# Minibinder variants against an archaeal thioredoxin-like fold protein

The binder covered one helix and the neighbouring loops on the surface of its target, a thioredoxin-like fold domain-containing protein from Archaea. It was a 93-residue minibinder that met this surface with two helices and an N-terminal loop.

Target sequence: MKMTTVELYYSDTCLTCHQVRALLMETLPKTVKFKEINTSYPEGKQKASELNIMSVPTVVIDKDVVFVGRVSKDELLKELSLRK

Starting binder sequence: NKNNRYLSEEDMVKENLKQMDEFAEDPEEALKFREPILKVILLIIEFAKKKGGKEELEKFKDYVERTYKKVAKDKEAFAKFLKKVLKKIRKFL

This is the structural model for those sequences.
Amino acid sequence: MKMTTVELYYSDTCLTCHQVRALLMETLPKTVKFKEINTSYPEGKQKASELNIMSVPTVVIDKDVVFVGRVSKDELLKELSLRK
Amino acid sequence: NKNNRYLSEEDMVKENLKQMDEFAEDPEEALKFREPILKVILLIIEFAKKKGGKEELEKFKDYVERTYKKVAKDKEAFAKFLKKVLKKIRKFL
């Protein structure tokens, strides 16, 4: 069974990104890979461009852009349940 | 195309100042995120140096870093410190 990967795209100047990170850290089960991509640097900016991500915070689940901006715990849990 | 979707550096600074104003009115949330708030303050100071006043801004940066260490465990003191920093930093922008 392929493991679900959740990626948070963020930047150094994005305070709401830290709030979303805290929600993800508190909510994601240990069975999910969690990665953070810093769009303040060329490598992270390039990855964001490849997915047409144009603002932060952005949450990507298994290559799908799912949330842009703030997200609630309920929205996150519903989306994770759909990926089983 | 850099003009399409991401805010300019100036607009990003304005947005962060608005967000930090909200943190300053919520001492528990401000203290919880004090480390990223400090990092953003320091980044805004570096942005302001591009407009001039580098010596004054370096002294302000030193004040911010030293005072942060004194108030970083007290939510009311940190929130008051944040309000003072935001008021002063706007004078440089």

At the start, target L15 lay among binder Q19, M20 and F23 from helix 1 and I37 and V40 from helix 2. Binder F33 and P36 covered the target helix around H18, while the binder's loop reached target M54 and S55. All structures and effects on binding described here were computed, not measured. Each variant was made from the best design so far, called the parent, and every mutation was in the binder.

## F23Y

F23Y, in helix 1, was predicted to destabilize the complex. The parent's phenylalanine rested against target L15 and Q19, whereas the tyrosine variant could not be placed reliably. Burying a hydroxyl beside a leucine may have been costly.

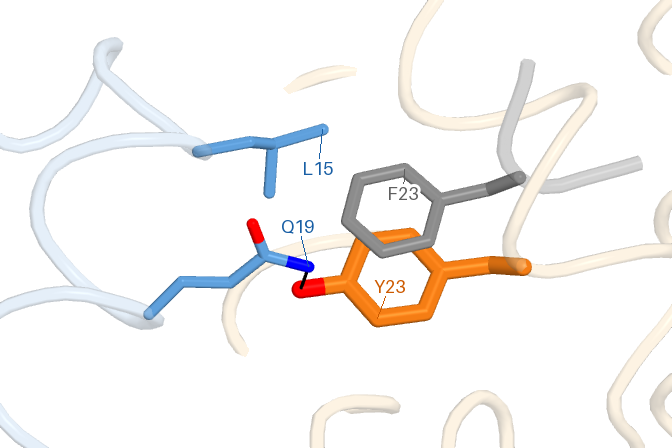
F23Y beside target L15 and Q19, with the old side chain gray, the new one orange and target residues blue. Each close-up shows one of several predicted models, with close polar atoms joined by dashes; the text counts only contacts that most of the models share.

## F33Y

Predicted affinity was lower with F33Y, in helix 2. Binder F33 had lain across target H18, Q19 and A22, and adding a hydroxyl left the binding mode uncertain. The site may lack room or a hydrogen-bond partner for that group.

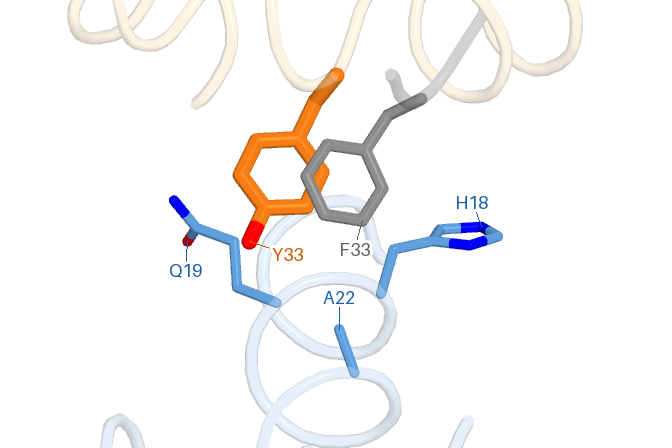
F33Y with target H18, Q19 and A22.

## F23W+E29L

F23W+E29L left predicted affinity about the same and was not kept. Binder W23 still touched target L15 but not Q19, and L29, in helix 2, could not replace the glutamate's hydrogen bond to target Q19. Binder V40 lost target T13, while binder N16 gained packing on target L15 and a hydrogen bond to its backbone. Gains and losses may have cancelled.

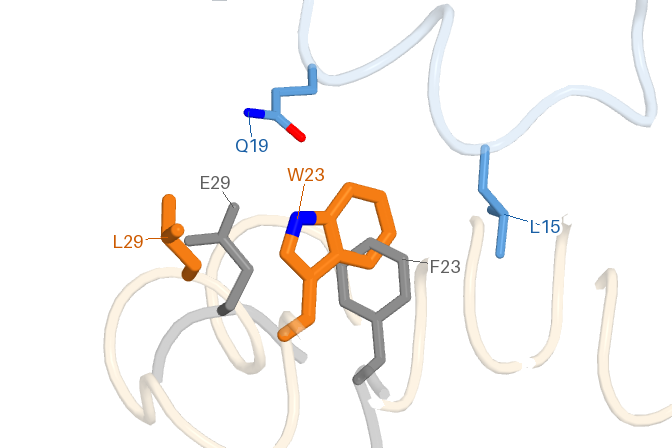
F23W+E29L with target L15 and Q19.

## L7M

The loop mutation L7M was predicted to stabilize the complex, and this variant became the parent. Neither leucine nor methionine made a persistent target contact here. Binder Q19 gained a contact with target T16, so the effect may have been indirect.

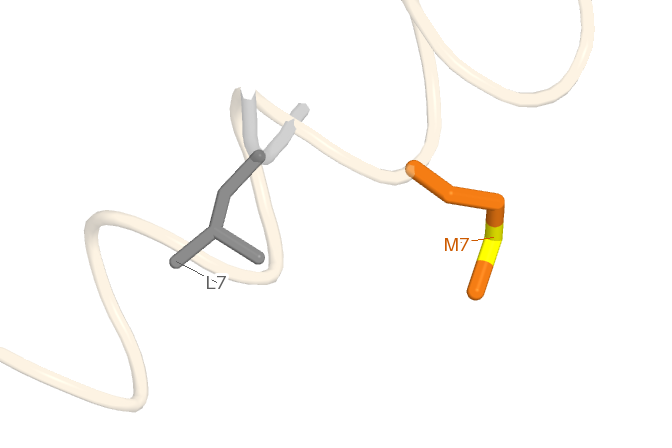
L7M, with the old binder laid onto the new pose and no target residue close enough to draw.

## F33I+I37L

Together, the helix 2 mutations F33I+I37L lowered predicted affinity. Binder F33 had covered target H18, Q19 and A22, and I37 had touched target L15. No dependable pose emerged, suggesting that hydrophobic character alone was not enough at this pair of positions.

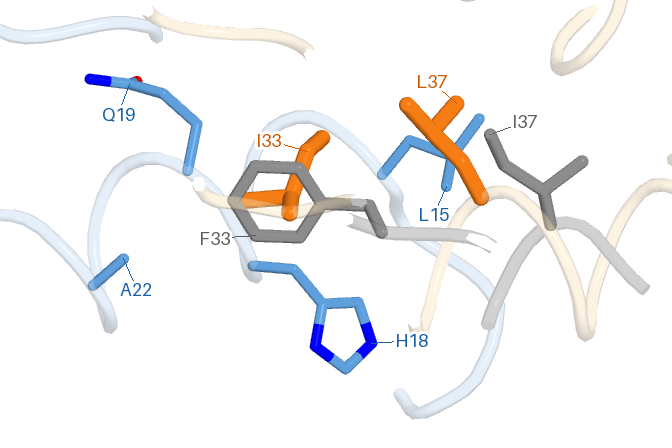
F33I+I37L with target L15, H18, Q19 and A22.

## P36S

With P36S, in helix 2, the complex was predicted to be less stable. The proline had sat against target H18, and the serine variant's placement was uncertain. A small polar side chain probably replaced the nonpolar ring poorly.

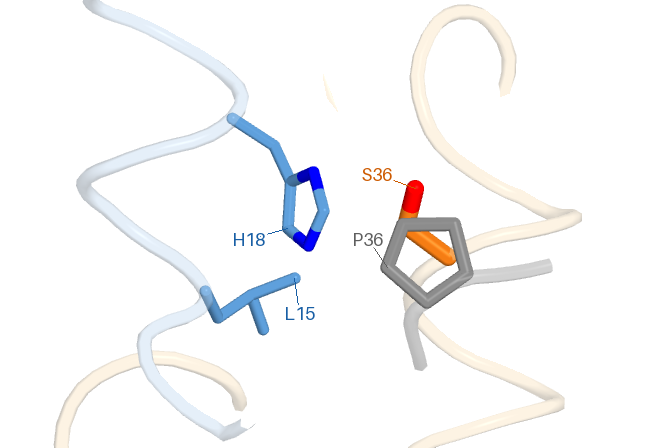
P36S near target L15 and H18.

## F33I

F33I alone gave lower predicted affinity. The binder shifted, and isoleucine touched target L15, H18 and Q19 but no longer reached A22. A new hydrogen bond from binder Q19 to the backbone of target L15 apparently did not compensate. The longer, flat phenylalanine seemed better shaped to span this helix.

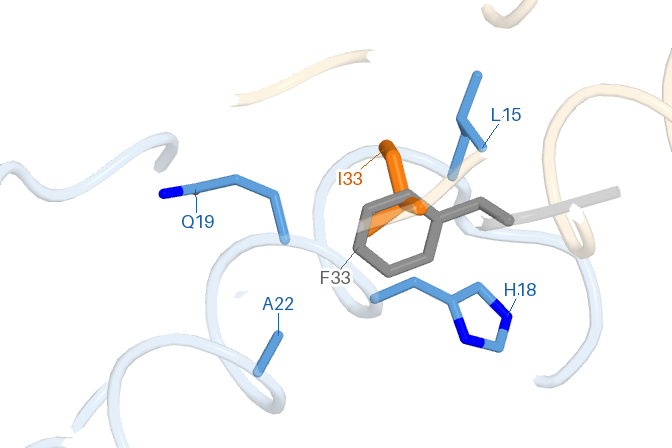
F33I against target L15, H18, Q19 and A22.

## F33T+V40K

F33T+V40K was predicted to destabilize the complex and yielded no reliable pose. It removed the ring lying on the target helix and put a charge where binder V40 had touched target T13 and L15. Either lost packing or a partly buried lysine could have been responsible.

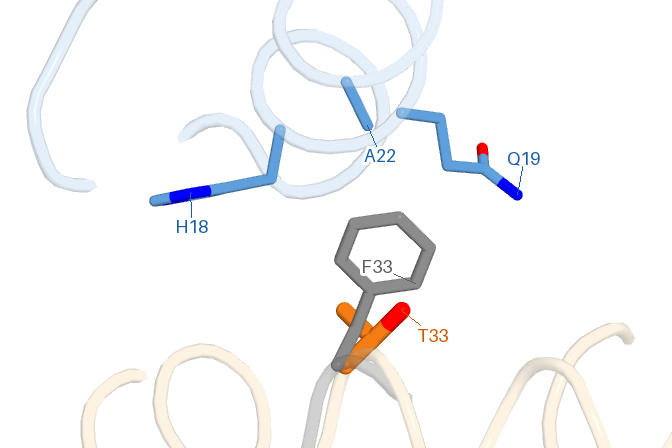
F33T near target H18, Q19 and A22, with the variant laid onto the parent's pose.

## Q19V

Q19V, in helix 1, gave higher predicted affinity and was carried forward with L7M. The parent's glutamine touched target T16, whereas valine touched both T16 and L15. A compact nonpolar side chain plausibly suited the leucine and the threonine's methyl group better than a flexible amide did.

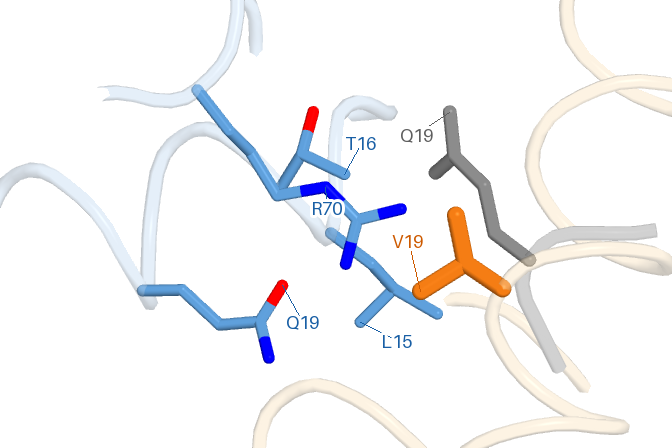
Binder Q19V with target L15, T16, Q19 and R70.

## Y6I+E29L

Predicted affinity fell sharply with Y6I+E29L. Binder Y6 had grazed target T39, A48, I53 and M54, and E29 had hydrogen-bonded to target Q19. The variant could not be positioned with confidence. E29L had been tolerated alongside F23W, which cast suspicion on the loss of tyrosine without isolating it.

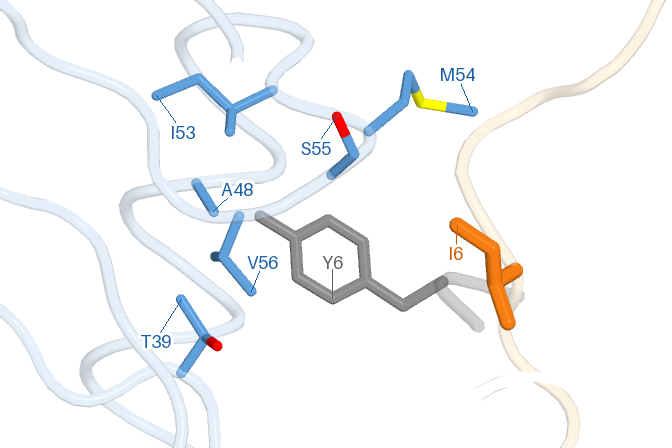
Y6I near target T39, A48, I53 and M54, with the variant laid onto the parent's pose.

## E29M+F33I

E29M+F33I made the predicted complex less stable. Methionine traded the hydrogen bond to target Q19 for packing, while isoleucine kept only target H18 from the phenylalanine's patch. Binder V19 also lost target L15. The result agreed with F33I alone, leaving the effect of E29M unclear.

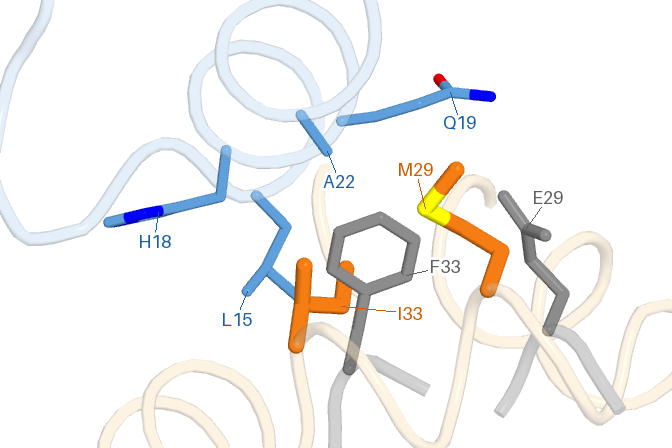
E29M+F33I with target L15, H18, Q19 and A22.

## Y6A+F33E

A large drop in predicted affinity followed Y6A+F33E, and no trustworthy pose remained. The pair removed aromatic rings near target M54 and target H18. Glutamate was probably also costly to strip of water against the target helix, although the two mutations' effects could not be separated.

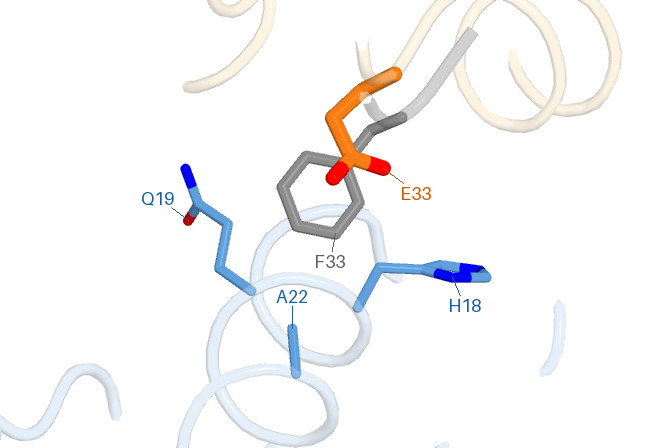
F33E with target H18, Q19 and A22.

## M12Y+E29Q

M12Y+E29Q was predicted to destabilize the complex strongly. In helix 1, tyrosine touched target T13 as methionine had, while binder Q29 lost the hydrogen bond to target Q19. That bond had disappeared without a net penalty in F23W+E29L, so the contacts did not explain the size of the drop.

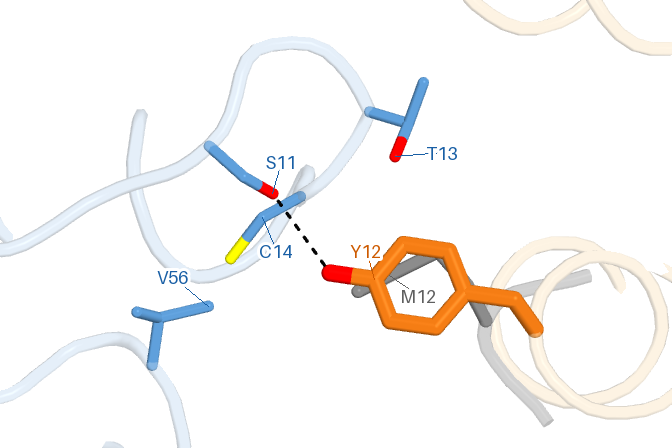
M12Y near target S11, T13, C14 and V56.

## Y6Q+N16L

Predicted affinity was far lower for Y6Q+N16L, whose binding mode was unresolved. Binder N16, in helix 1, had touched target L15 and hydrogen-bonded to the backbone of T13, a bond that a leucine side chain cannot make. Replacing Y6, with its light contacts around target M54, may also have contributed.

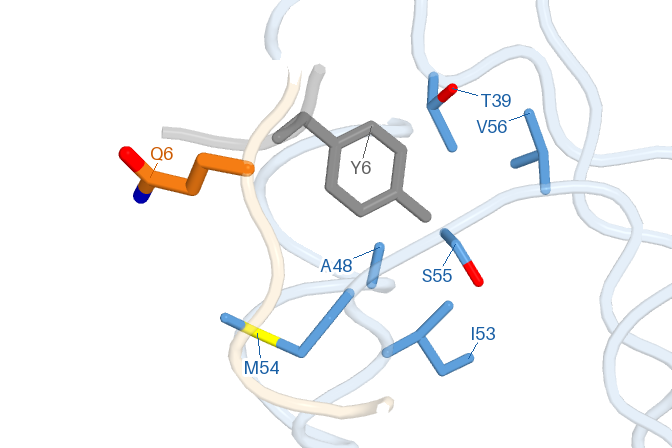
Y6Q near target T39, A48, I53 and M54, with the variant laid onto the parent's pose.

## E22Q

E22Q, in helix 1, lowered predicted affinity. Glutamate had formed a salt bridge with target R70, whereas glutamine found no lasting partner. The binder moved, and its V19 lost target T16. Because the two side chains are similar in size, charge was the likely difference.

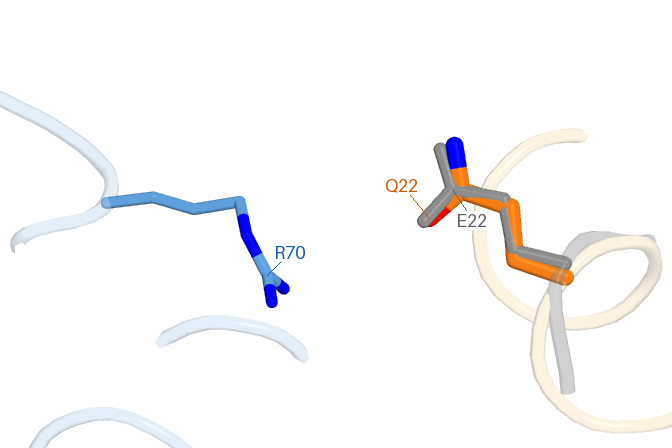
E22Q with target R70.

## F23L+L43A

F23L+L43A was predicted to stabilize the complex greatly and became the parent. Binder L23 kept target L15 but gave up Q19, and in helix 2, A43 settled against target T13, which leucine had only brushed.

Elsewhere, binder M7 gained a backbone-to-backbone hydrogen bond with target M54 and contact with S55, and binder M12 reached target C14. Binder V19 lost target T16, and binder E29 lost its hydrogen bond to target Q19. Smaller side chains may have let the binder seat more closely, but neither mutation was tried alone.

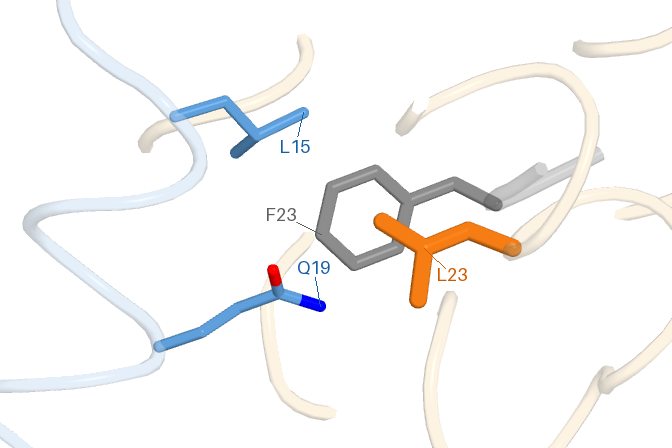
F23L with target L15 and Q19.

## R5L

The loop mutation R5L gave much lower predicted affinity. Arginine had only grazed target M54, whereas leucine touched T39, M54, S55 and V56 and formed a backbone hydrogen bond with M54. The pose shifted, bringing binder N1, K2 and N3 onto target T16, S55 and V56, respectively.

However, binder M7 lost target M54 and S55, and binder M12 lost target C14. The new loop arrangement seemingly displaced a more favorable one.

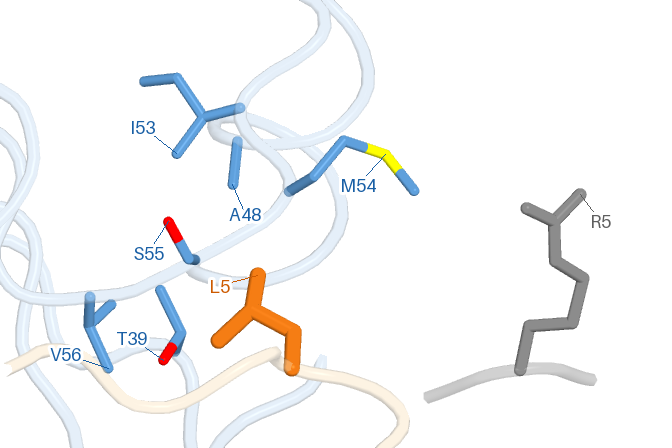
R5L near target T39, M54, S55 and V56, with the old binder laid onto the new pose.

## M7S

M7S was predicted to destabilize the complex. Serine retained neither the backbone hydrogen bond to target M54 nor the contact with S55. Binder L23 and V40 also lost target L15, although binder Y6 gained target T39. Serine has the same backbone groups, so the methionine side chain probably helped hold the loop in position.

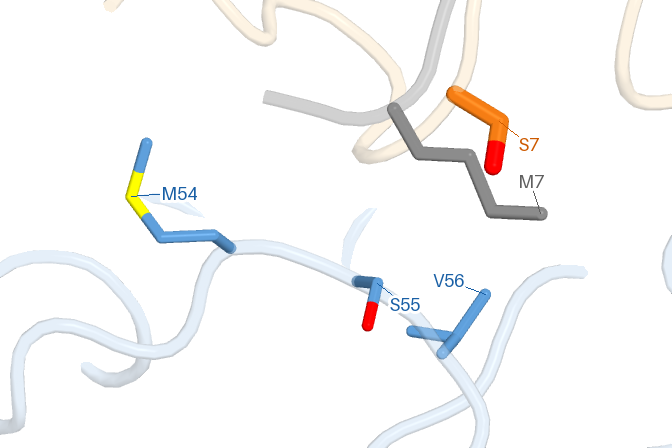
M7S beside target M54, S55 and V56.

## F33L+P36T

With F33L+P36T, predicted affinity dropped steeply and the binder's placement became uncertain. Binder F33 and P36 had jointly covered target L15, H18, Q19 and A22. The outcome fitted earlier losses at each position and suggested that both rings mattered for their shape.

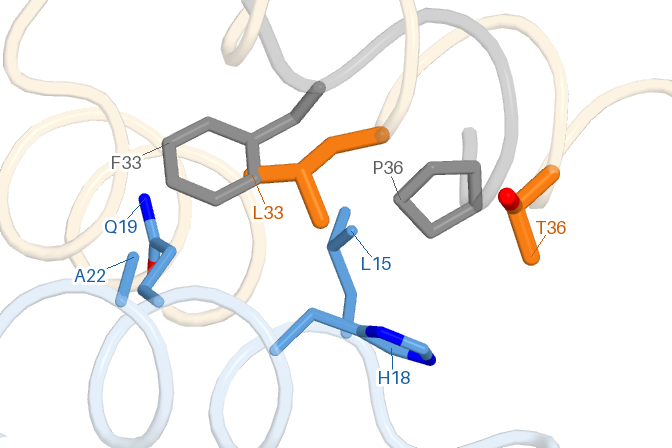
F33L+P36T near target L15, H18, Q19 and A22, with the variant laid onto the parent's pose.

## L7M+Q19V+F23L+L43A

The best design overall carried L7M+Q19V+F23L+L43A. Its predicted affinity was far higher than that of the start, and its interface was modelled with confidence.

Final binder sequence: NKNNRYMSEEDMVKENLKVMDELAEDPEEALKFREPILKVILAIIEFAKKKGGKEELEKFKDYVERTYKKVAKDKEAFAKFLKKVLKKIRKFL

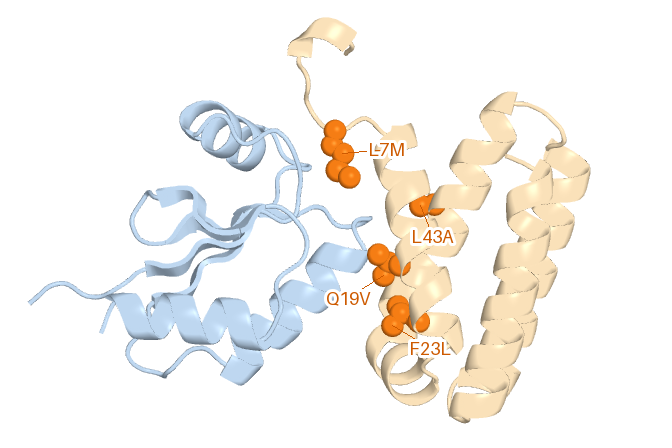
The final complex, with the target pale blue, the binder pale orange and side chains that differ from the start as orange spheres.

## What the predictions favored

The predictions favored a nonpolar enclosure for target L15, built from binder V19, M20, L23, P36, I37 and V40. Compact side chains did well: valine at 19, and leucine at 23 paired with alanine at 43, beside target T13. The target helix around H18 called for binder F33 and P36, as every variant replacing either had lower predicted affinity.

At the target's loops, the favored arrangement placed binder M7 along target M54 and S55, binder M12 on target T13 and C14, and binder Y6 in a hydrogen bond with target T39. Binder N16 bonded to the backbone of target T13 and L15, though positions 6, 12 and 16 were changed only in double mutants. A negative charge at binder 22, facing target R70, was preferred. Binder K32 formed a salt bridge with target E26 but was never varied, and the best design did without the E29 hydrogen bond.

The predictions argued against adding polar groups at binder positions 23, 33 and 36, shrinking M7 to serine, neutralizing E22, or placing leucine at position 5, where new contacts came at the expense of those made by M7.